# Designing a minibinder against a U2A'/phosphoprotein 32 family protein

The target is a U2A'/phosphoprotein 32 family A C-terminal domain-containing protein from Pyramimonadaceae.

Target sequence: MVTLSEEVVLSKTKANSLDRIRNLNLWGSDLSDVSVIARMANVEVLSLSVNRVKSLAHFEKCSKLSELYLRKNEVGCLSQVHHLKGLKNLRVLWLCDNPCAEEEDYRLRVIRQLPQLTKLDHANIGDEERDAAKNAKPIPTSQSDADPSPASSPAPVPAKETAPSPPANAGKSGTSNNVLYAVMALIAELDEEALSIVKTEIEQRIDSLK

Starting binder: SRELRRARRRMRRALRRAFRRLDEALDAAYRSAGSSDELLDALDQARMQLINLRYSVEAWFDENQ

Predicted complex (target, then binder):
């Protein structure tokens, strides 16, 4: 059992209080007890992917939370999603690779329960999907112990892939390489007027470093 | 000037569209990764780096309005 402490959060973010933290990355930290997160009233983005989180109750007080990433955790039943209903700013949720994601009609039932979402897992929520979700079985609000849902693995839908290939080597400087490639991709989307603005900002930044 | 503020707003919208396209590209890569834990973990890291970059970009626009 690994417990997230306030000291670790403040050290990792270089913040001097929990309420000043707007985004927090705790990817792959073997965390099971994240109760301290309930004290982060202004957090907007939380990545807790690849941990051992079982309960969503501690996110109830994160009223500004807009993006929550919990891929590959230990959330056991969909009833936990009820804790997120009051998060009116929540737009992006990832719960894939959790036991609860194996329940019947997982995607439509979550979409029904959290109408504020615009994206669940790797896919945006379209109008047809929202209409279908109106007919999905609701997620129980009670803490019933009965969760006998048989696991079913729906086949992934093939998609036409046109995305650029990221570099395969996350070598010694891995994080800076991804940022550089993202910046280059962003620059490629700018028109001449915007590129002129970026050029001026780059020149000013370079001058300030002298 | 009013012209510069208008240009910055157009730039902000263009960059938001570009971030959305990068996010969609990550989603497609997740779908193509199948059950490869190594690849899925790398894509998680790339997404967090993209999110951090988005926060920095938006902060720049907030400071330069």
């Amino acid at each position: 059992m690994v417990t997230l402490s306030e000291e670790v959060v403040l050290s990792k973010t270089k913040a001097n209080s929990l309420d000043r933290i707007r985004n927090l990355n705790l990817w792959g930290s073997d965390l099971s007890d994240v109760s301290v997160i309930a004290r982060m009233a202004n957090v907007e983005v939380l990545s807790l992917s690849v941990n051992r989180v079982k309960s969503l109750a501690h996110f109830e007080k994160c009223s500004k939370l807009s993006e929550l990433y919990l891929r590959k955790n230990e959330v056991g039943c969909l009833s936990q999603v009820h804790h997120l209903k009051g998060l009116k700013n929540l737009r992006v949720l990832w719960l894939c690779d959790n036991p609860c994601a194996e329940e019947e009609d997982y995607r439509l039932r979550v979409i029904r329960q959290l109408p504020q979402l615009t994206k669940l897992d790797h896919a945006n929520i379209g109008d047809e999907e929202r209409d279908a979700a109106k007919n999905a079985k609701p997620i129980p609000t009670s803490q019933s112990d009965a969760d006998p849902s048989p696991a079913s693995s729906p086949a992934p839908v093939p998609a036409k892939e046109t995305a650029p290939s990221p570099p395969a080597n996350a070598g010694k400087s891995g994080t800076s390489n991804n940022v550089l490639y993202a910046v280059m991709a962003l620059i490629a989307e700018l028109d001449e007027e915007a590129l002129s603005i970026v050029k001026t900002e780059i020149e000013q930044r370079i001058d300030s470093l002298k | 000037s009013r012209e510069l503020r208008r240009a910055r707003r157009r730039m902000r919208r263009a960059l938001r569209r570009a971030f959305r396209r990068l996010d969609e590209a990550l989603d497609a890569a997740y779908r193509s990764a199948g059950s490869s834990d190594e690849l899925l973990d790398a894509l998680d890291q790339a997404r967090m780096q993209l999110i951090n970059l988005r926060y920095s970009v938006e902060a720049w626009f907030d400071e330069n309005q």

All structures and binding outcomes described here come from calculation, and none has been measured.

## Nonpolar positions on both binder helices

The first mutant is F19I+A25Y. In the starting binder, our initial parent sequence, Phe19 rests against target Leu186, while Ala25 has no lasting partner. Predicted binding is about the same, so neither change is kept. Ile19 lets go of the target, Tyr25 reaches target Pro167, and the binder shifts. Gains and losses may simply cancel.

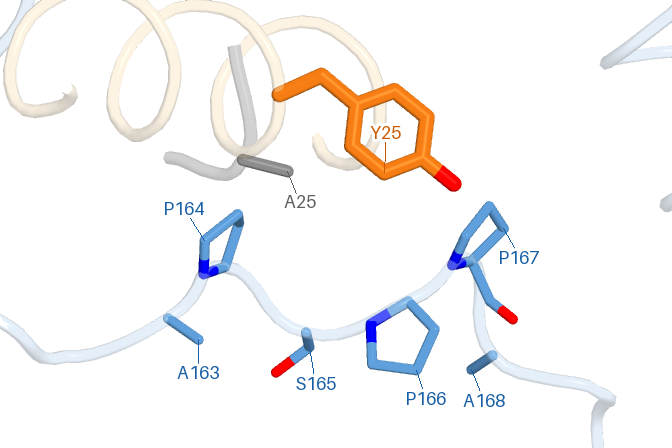
A25Y near target Pro166 and Pro167, with the old side chain in gray, the new one in orange and target residues in blue. Dashes in these pictures mark polar contacts in a single prediction; a bond that most other predictions lack is treated as absent in the text.

I51M+L53M alters the second helix, where Ile51 lies on the target's strand residues Val45 and Tyr69, and Leu53 on its helical Ala182, Val183 and Leu186. The calculation disfavors this pair. Met53 keeps the leucine's partners, whereas Met51 loses Tyr69. That makes position 51 the likelier cause, although the changes are not separated.

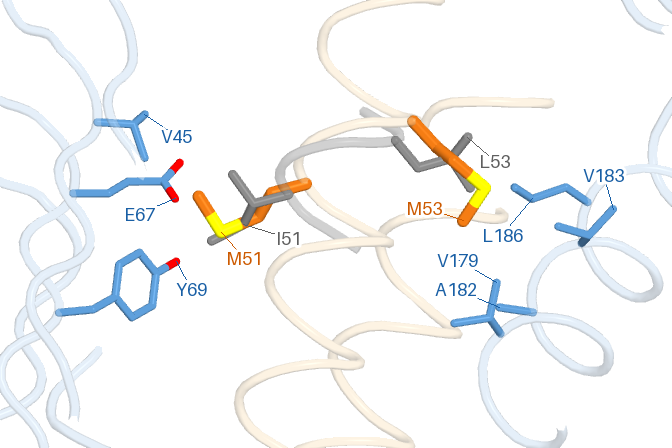
I51M and L53M among target Val45, Tyr69, Ala182, Val183 and Leu186.

In R8K+L22A, the original Arg8 only grazes target Ile197, and Leu22 sits against target Ala185 and Leu186. Predicted binding hardly moves, and the parent sequence stays. Lys8 has no persistent contact and Ala22 still reaches Leu186, suggesting that the leucine's full bulk is dispensable.

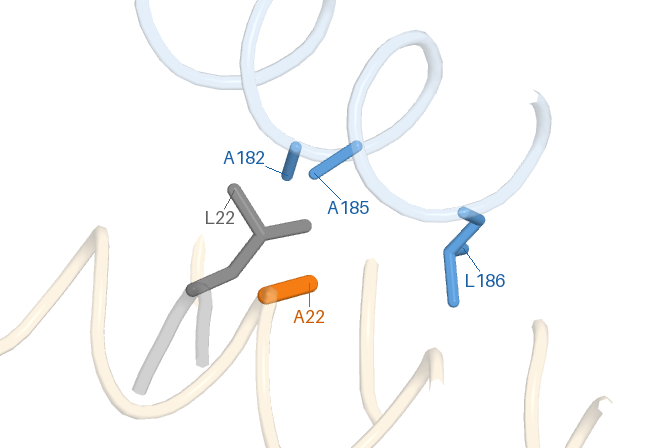
L22A beside target Ala182, Ala185 and Leu186.

Q45H+I51H puts histidines in place of Gln45, which leans on target Trp27, and Ile51, which spans target Val45 and Tyr69. Predicted binding is weaker. His45 retains Trp27, but His51 loses Val45, and nearby binder Tyr55 gives up target Val45 and its hydrogen bond to Glu44. A polar ring may suit this greasy patch poorly, though His45 could contribute.

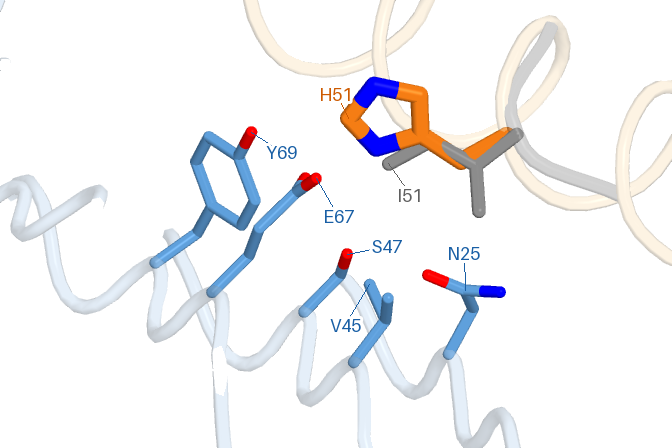
I51H with target Val45, Ser47 and Tyr69.

M11V shortens a first-helix side chain that touches target Ala194 and Ile197. The calculation is indifferent, and methionine stays. Val11 holds neither partner, so this contact probably contributes little, or is offset by new packing from binder Tyr30.

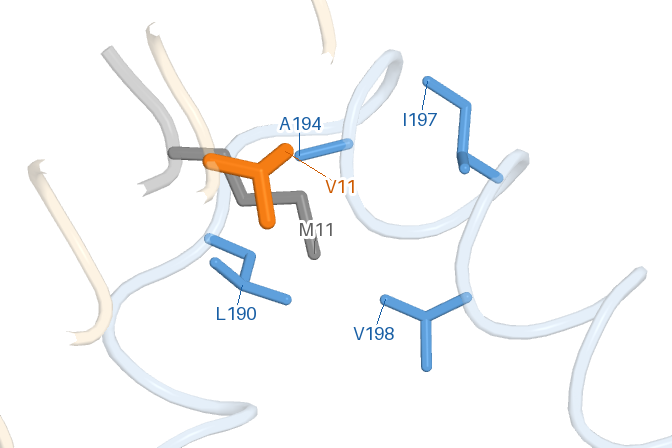
M11V opposite target Ala194 and Ile197.

## Salt bridges and the target's strand surface

R21K swaps the basic residue that pairs with target Glu189. Predicted binding is essentially unchanged, and the parent sequence keeps arginine. Lys21 forms the same salt bridge, so either positive side chain appears to serve.

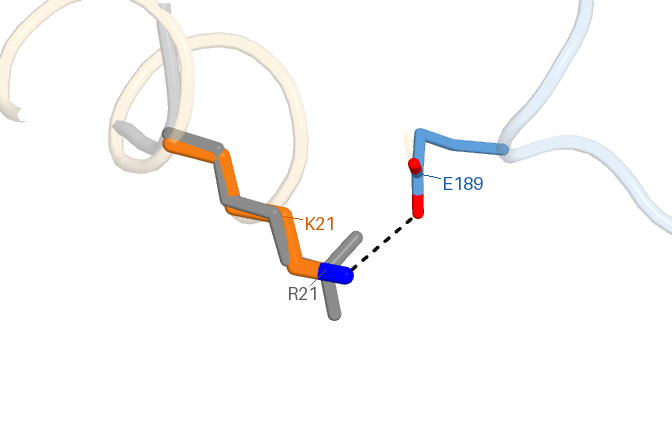
R21K next to target Glu189.

A7L+D44L replaces Ala7, which touches target Glu193, and Asp44, which hydrogen-bonds to target Trp27 and pairs with Arg71. This mutant is predicted to diminish binding greatly. The binder shifts, with Leu7 on target Ile197 and Leu44 on target Tyr69 and Trp94. The new nonpolar contacts apparently cannot replace the aspartate's polar ones, but Leu7 may share the blame.

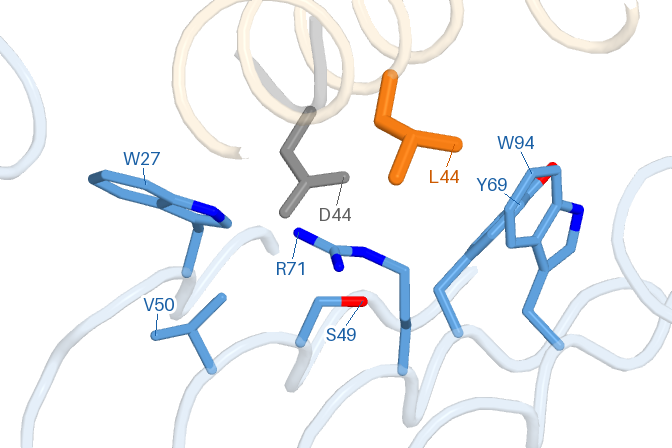
D44L among target Trp27, Tyr69, Arg71 and Trp94.

M48F changes a second-helix residue lying on target Asn25 and Ser47. Predicted binding is stronger, and this mutant becomes the parent sequence. Phe48 keeps both partners and adds target Asn23 and Leu24. A flat, rigid ring plausibly covers the strand surface better than a flexible methionine.

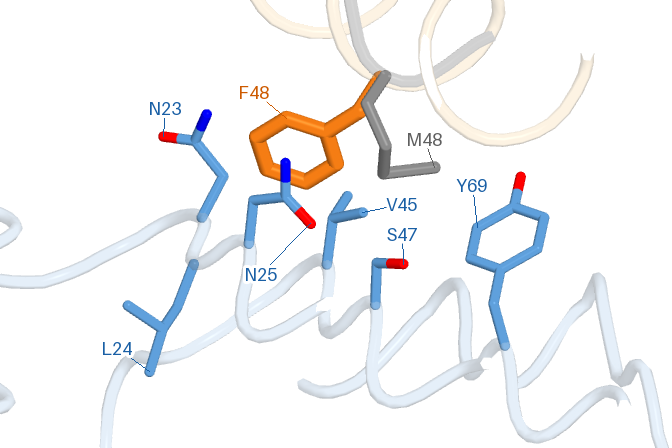
M48F over target Asn23, Leu24, Asn25 and Ser47.

A18R puts a long, charged side chain where Ala18 sits against target Leu186 and Glu189. It is disfavored by the calculation. Arg18 finds no stable partner, the binder moves, and its Leu22 and Leu53 lose some packing on the target helix. Alanine may let the helices lie closer together.

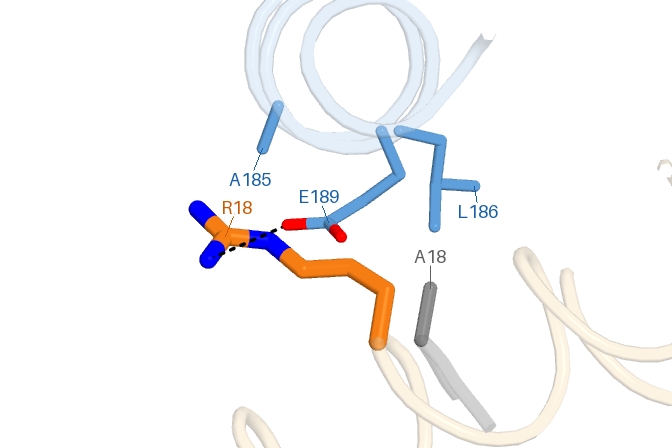
A18R facing target Ala185, Leu186 and Glu189.

D44K reverses the charge of the aspartate that engages target Trp27 and Arg71. Predicted binding is far weaker. The calculation cannot place this binder reliably, so no new contacts can be read. Trading a salt bridge for repulsion from Arg71 is the likely problem.

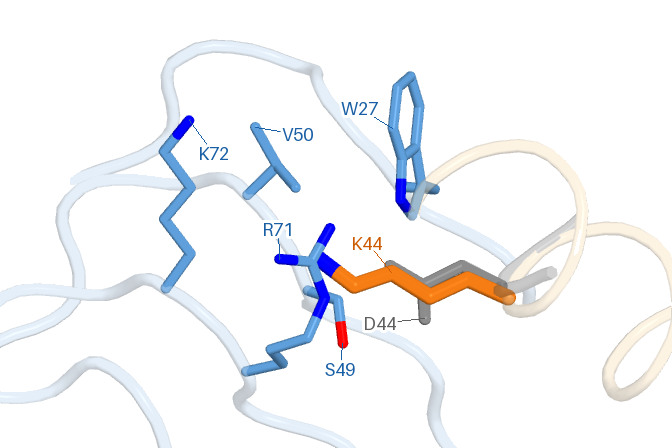
D44K superimposed on the parent sequence's pose, near target Trp27, Arg71 and Lys72.

## Along the target's loops and helices

R10L+Y55R replaces Arg10, the salt-bridge partner of target Glu193, and Tyr55, which lies against target Arg22, Glu44 and Val45 and hydrogen-bonds to that glutamate. Together they are predicted to diminish binding. Arg55 makes a salt bridge with Glu44, but Leu10 disengages and neighboring first-helix contacts loosen. Either the lost ion pair or the lost ring could be responsible.

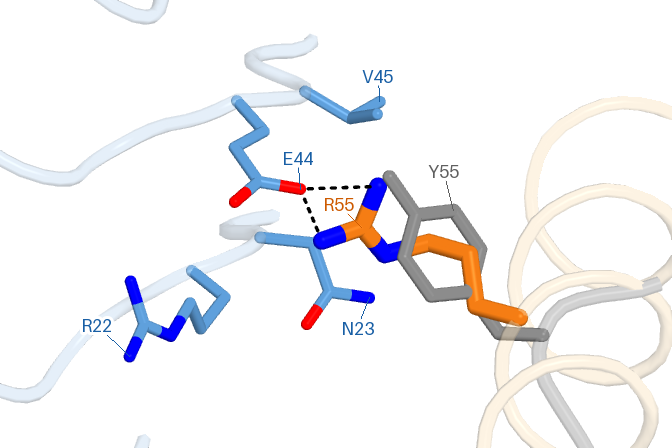
Y55R with target Arg22, Asn23, Glu44 and Val45.

A46D introduces a carboxylate where Ala46 just brushes target Asn178. The calculation shows no real preference, and alanine remains. Asp46 hydrogen-bonds to Asn178, perhaps only repaying the cost of shedding water from its charge.

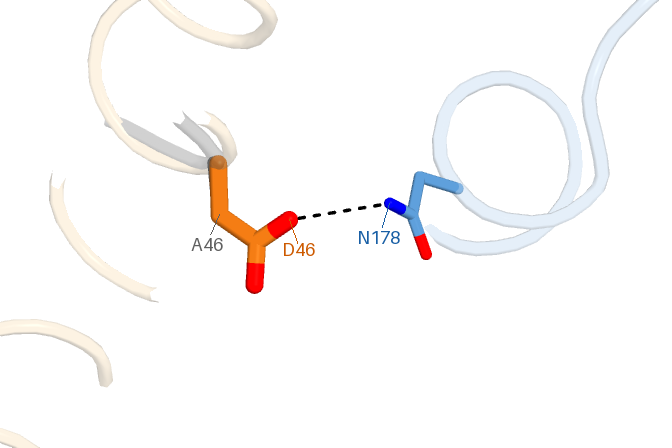
A46D beside target Asn178.

L50I moves the branch point of a side chain in marginal contact with target Ala182. Predicted binding stays level, so the change is dropped. Ile50 settles against Ala182, apparently too small a gain to matter.

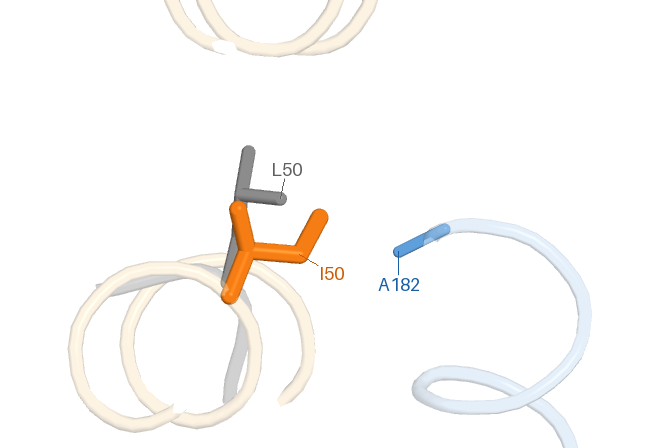
L50I next to target Ala182.

R21A trims the arginine paired with target Glu189 to a methyl group. The calculation strongly disfavors it. Ala21 has no lasting contact, the pose changes, and binder Leu15, Ala18 and Phe19 lose packing on target Leu190, Glu189 and Leu186, respectively. Since lysine is tolerated, a positive charge here probably keeps the first helix in register.

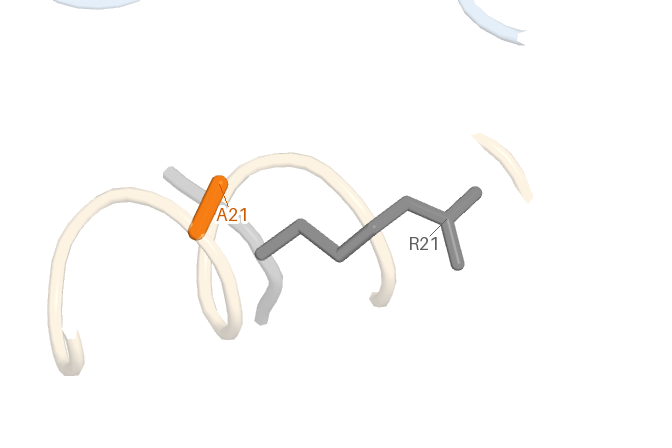
R21A with the earlier binder superimposed on the new pose, and no target residue near enough to draw.

## Around target Asn23 and Glu189

I51W enlarges the residue seated on target Val45 and Tyr69. Predicted binding is much weaker. Trp51 touches target Asn23 and Val45 but leaves Tyr69, the binder shifts, and its Asn52 loses a hydrogen bond to Asn23. The indole is probably too bulky, and like methionine and histidine it fails to bridge Val45 and Tyr69.

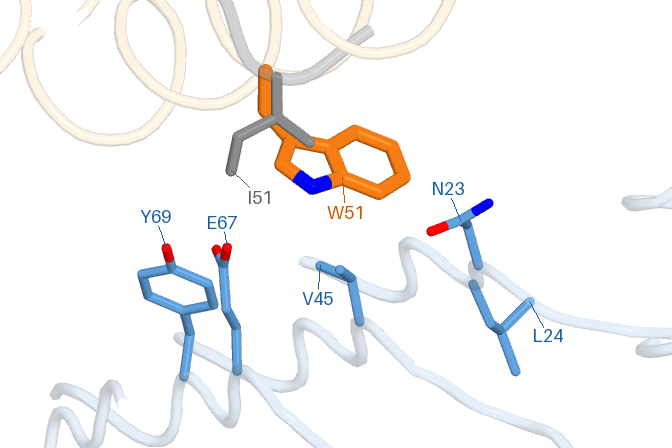
I51W among target Asn23, Val45 and Tyr69.

N52D+S56D places acids at Asn52, which hydrogen-bonds to target Asn23, and Ser56, which has no regular partner. The pair is predicted to boost binding and joins M48F in the parent sequence. Asp52 hydrogen-bonds to both Asn23 and Asn25 of the target, while Asp56 remains unengaged. Binder Asp41 also gains a salt bridge with target Lys72, and binder Phe48 reaches target Trp27. The contacts point to Asp52, a good acceptor for the two amides, but a longer-range effect of Asp56 cannot be excluded.

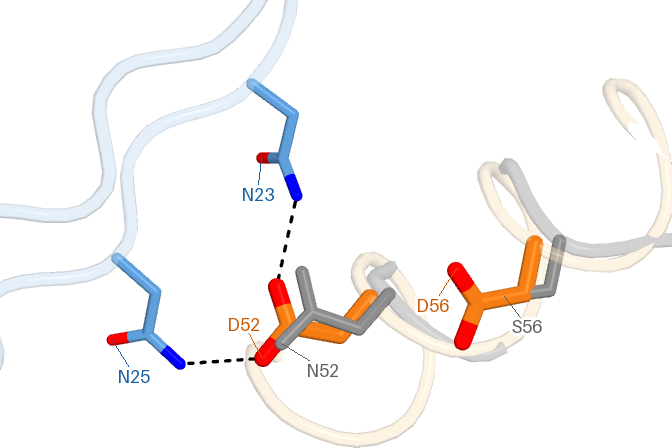
N52D and S56D with target Asn23 and Asn25.

A18R returns in this new parent sequence, where Ala18 touches target Glu189. The mutant is disfavored by the calculation. This time Arg18 forms a salt bridge with Glu189 and hydrogen-bonds to its backbone, yet binder Ala7, Leu15 and Leu22 lose packing. In both backgrounds, accommodating arginine seems to cost contacts elsewhere along the helix.

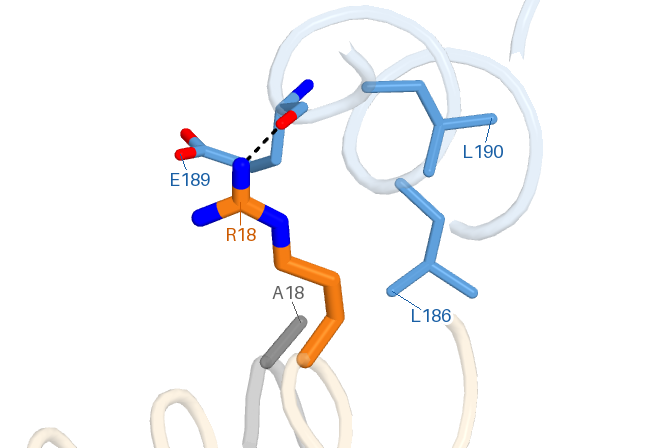
A18R near target Leu186, Glu189 and Leu190.

L40I+Y55N changes Leu40, which skims target Arg71 and Asp97, and Tyr55, which covers target Arg22, Asn23 and Val45 and hydrogen-bonds to Glu44. Predicted binding weakens sharply. Ile40 stays at the fringe of Arg71. Asn55 contacts only Asn23, hydrogen-bonding to it as binder Asp52 loses its own bond there. Removal of the tyrosine ring is the likelier cause, though it is not tested alone.

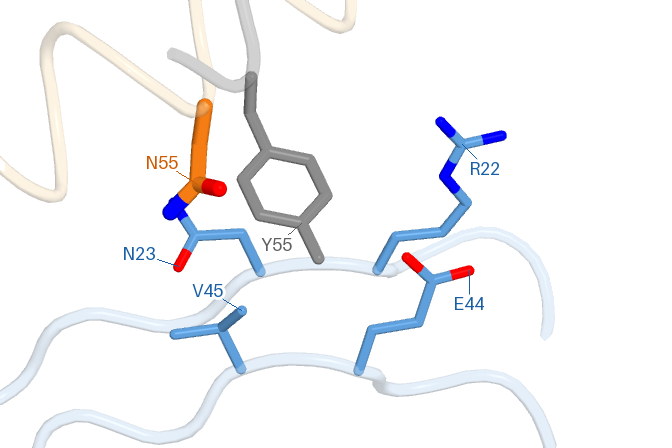
Y55N beside target Arg22, Asn23, Glu44 and Val45.

## What the target wants from a binder

The best design is M48F+N52D+S56D, with a confidently modelled interface and far stronger predicted binding than the starting binder.

Final binder: SRELRRARRRMRRALRRAFRRLDEALDAAYRSAGSSDELLDALDQARFQLIDLRYDVEAWFDENQ

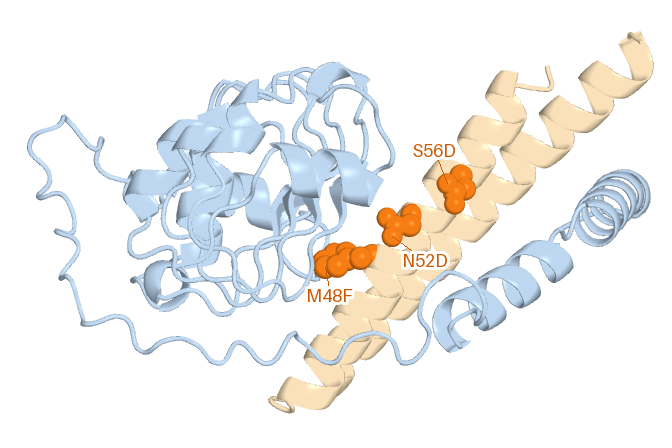
The whole final complex, with the target in pale blue, the binder in pale orange and the side chains of M48F, N52D and S56D as orange spheres.

On the target's strands and adjoining loops, the predictions favor a second helix that mixes fitted nonpolar groups with acids. Binder position 48 prefers phenylalanine to methionine, its ring finally lying against target Trp27, Ser47, Ser49 and Tyr69. Position 51 does best with a compact, branched isoleucine spanning target Val45 and Tyr69, and position 44 with an aspartate facing target Arg71. Binder Asp52, next to target Asn23 and Asn25, is favored together with Asp56. Binder Tyr55 also looks worth keeping, although that evidence comes only from paired changes.

Against the target's helices, the predictions favor a positive charge at binder position 21, arginine or lysine, to meet target Glu189, and alanine over arginine at position 18. Smaller side chains are tolerated at binder positions 11 and 22.

The calculations argue against removing the charge at binder position 21, reversing it at 44, or crowding 51. They also give little reason to chase a contact for its own sake: the additions at 46 and 50 leave predicted binding unchanged, and the salt bridge from 18 comes with lost packing and weaker predicted binding.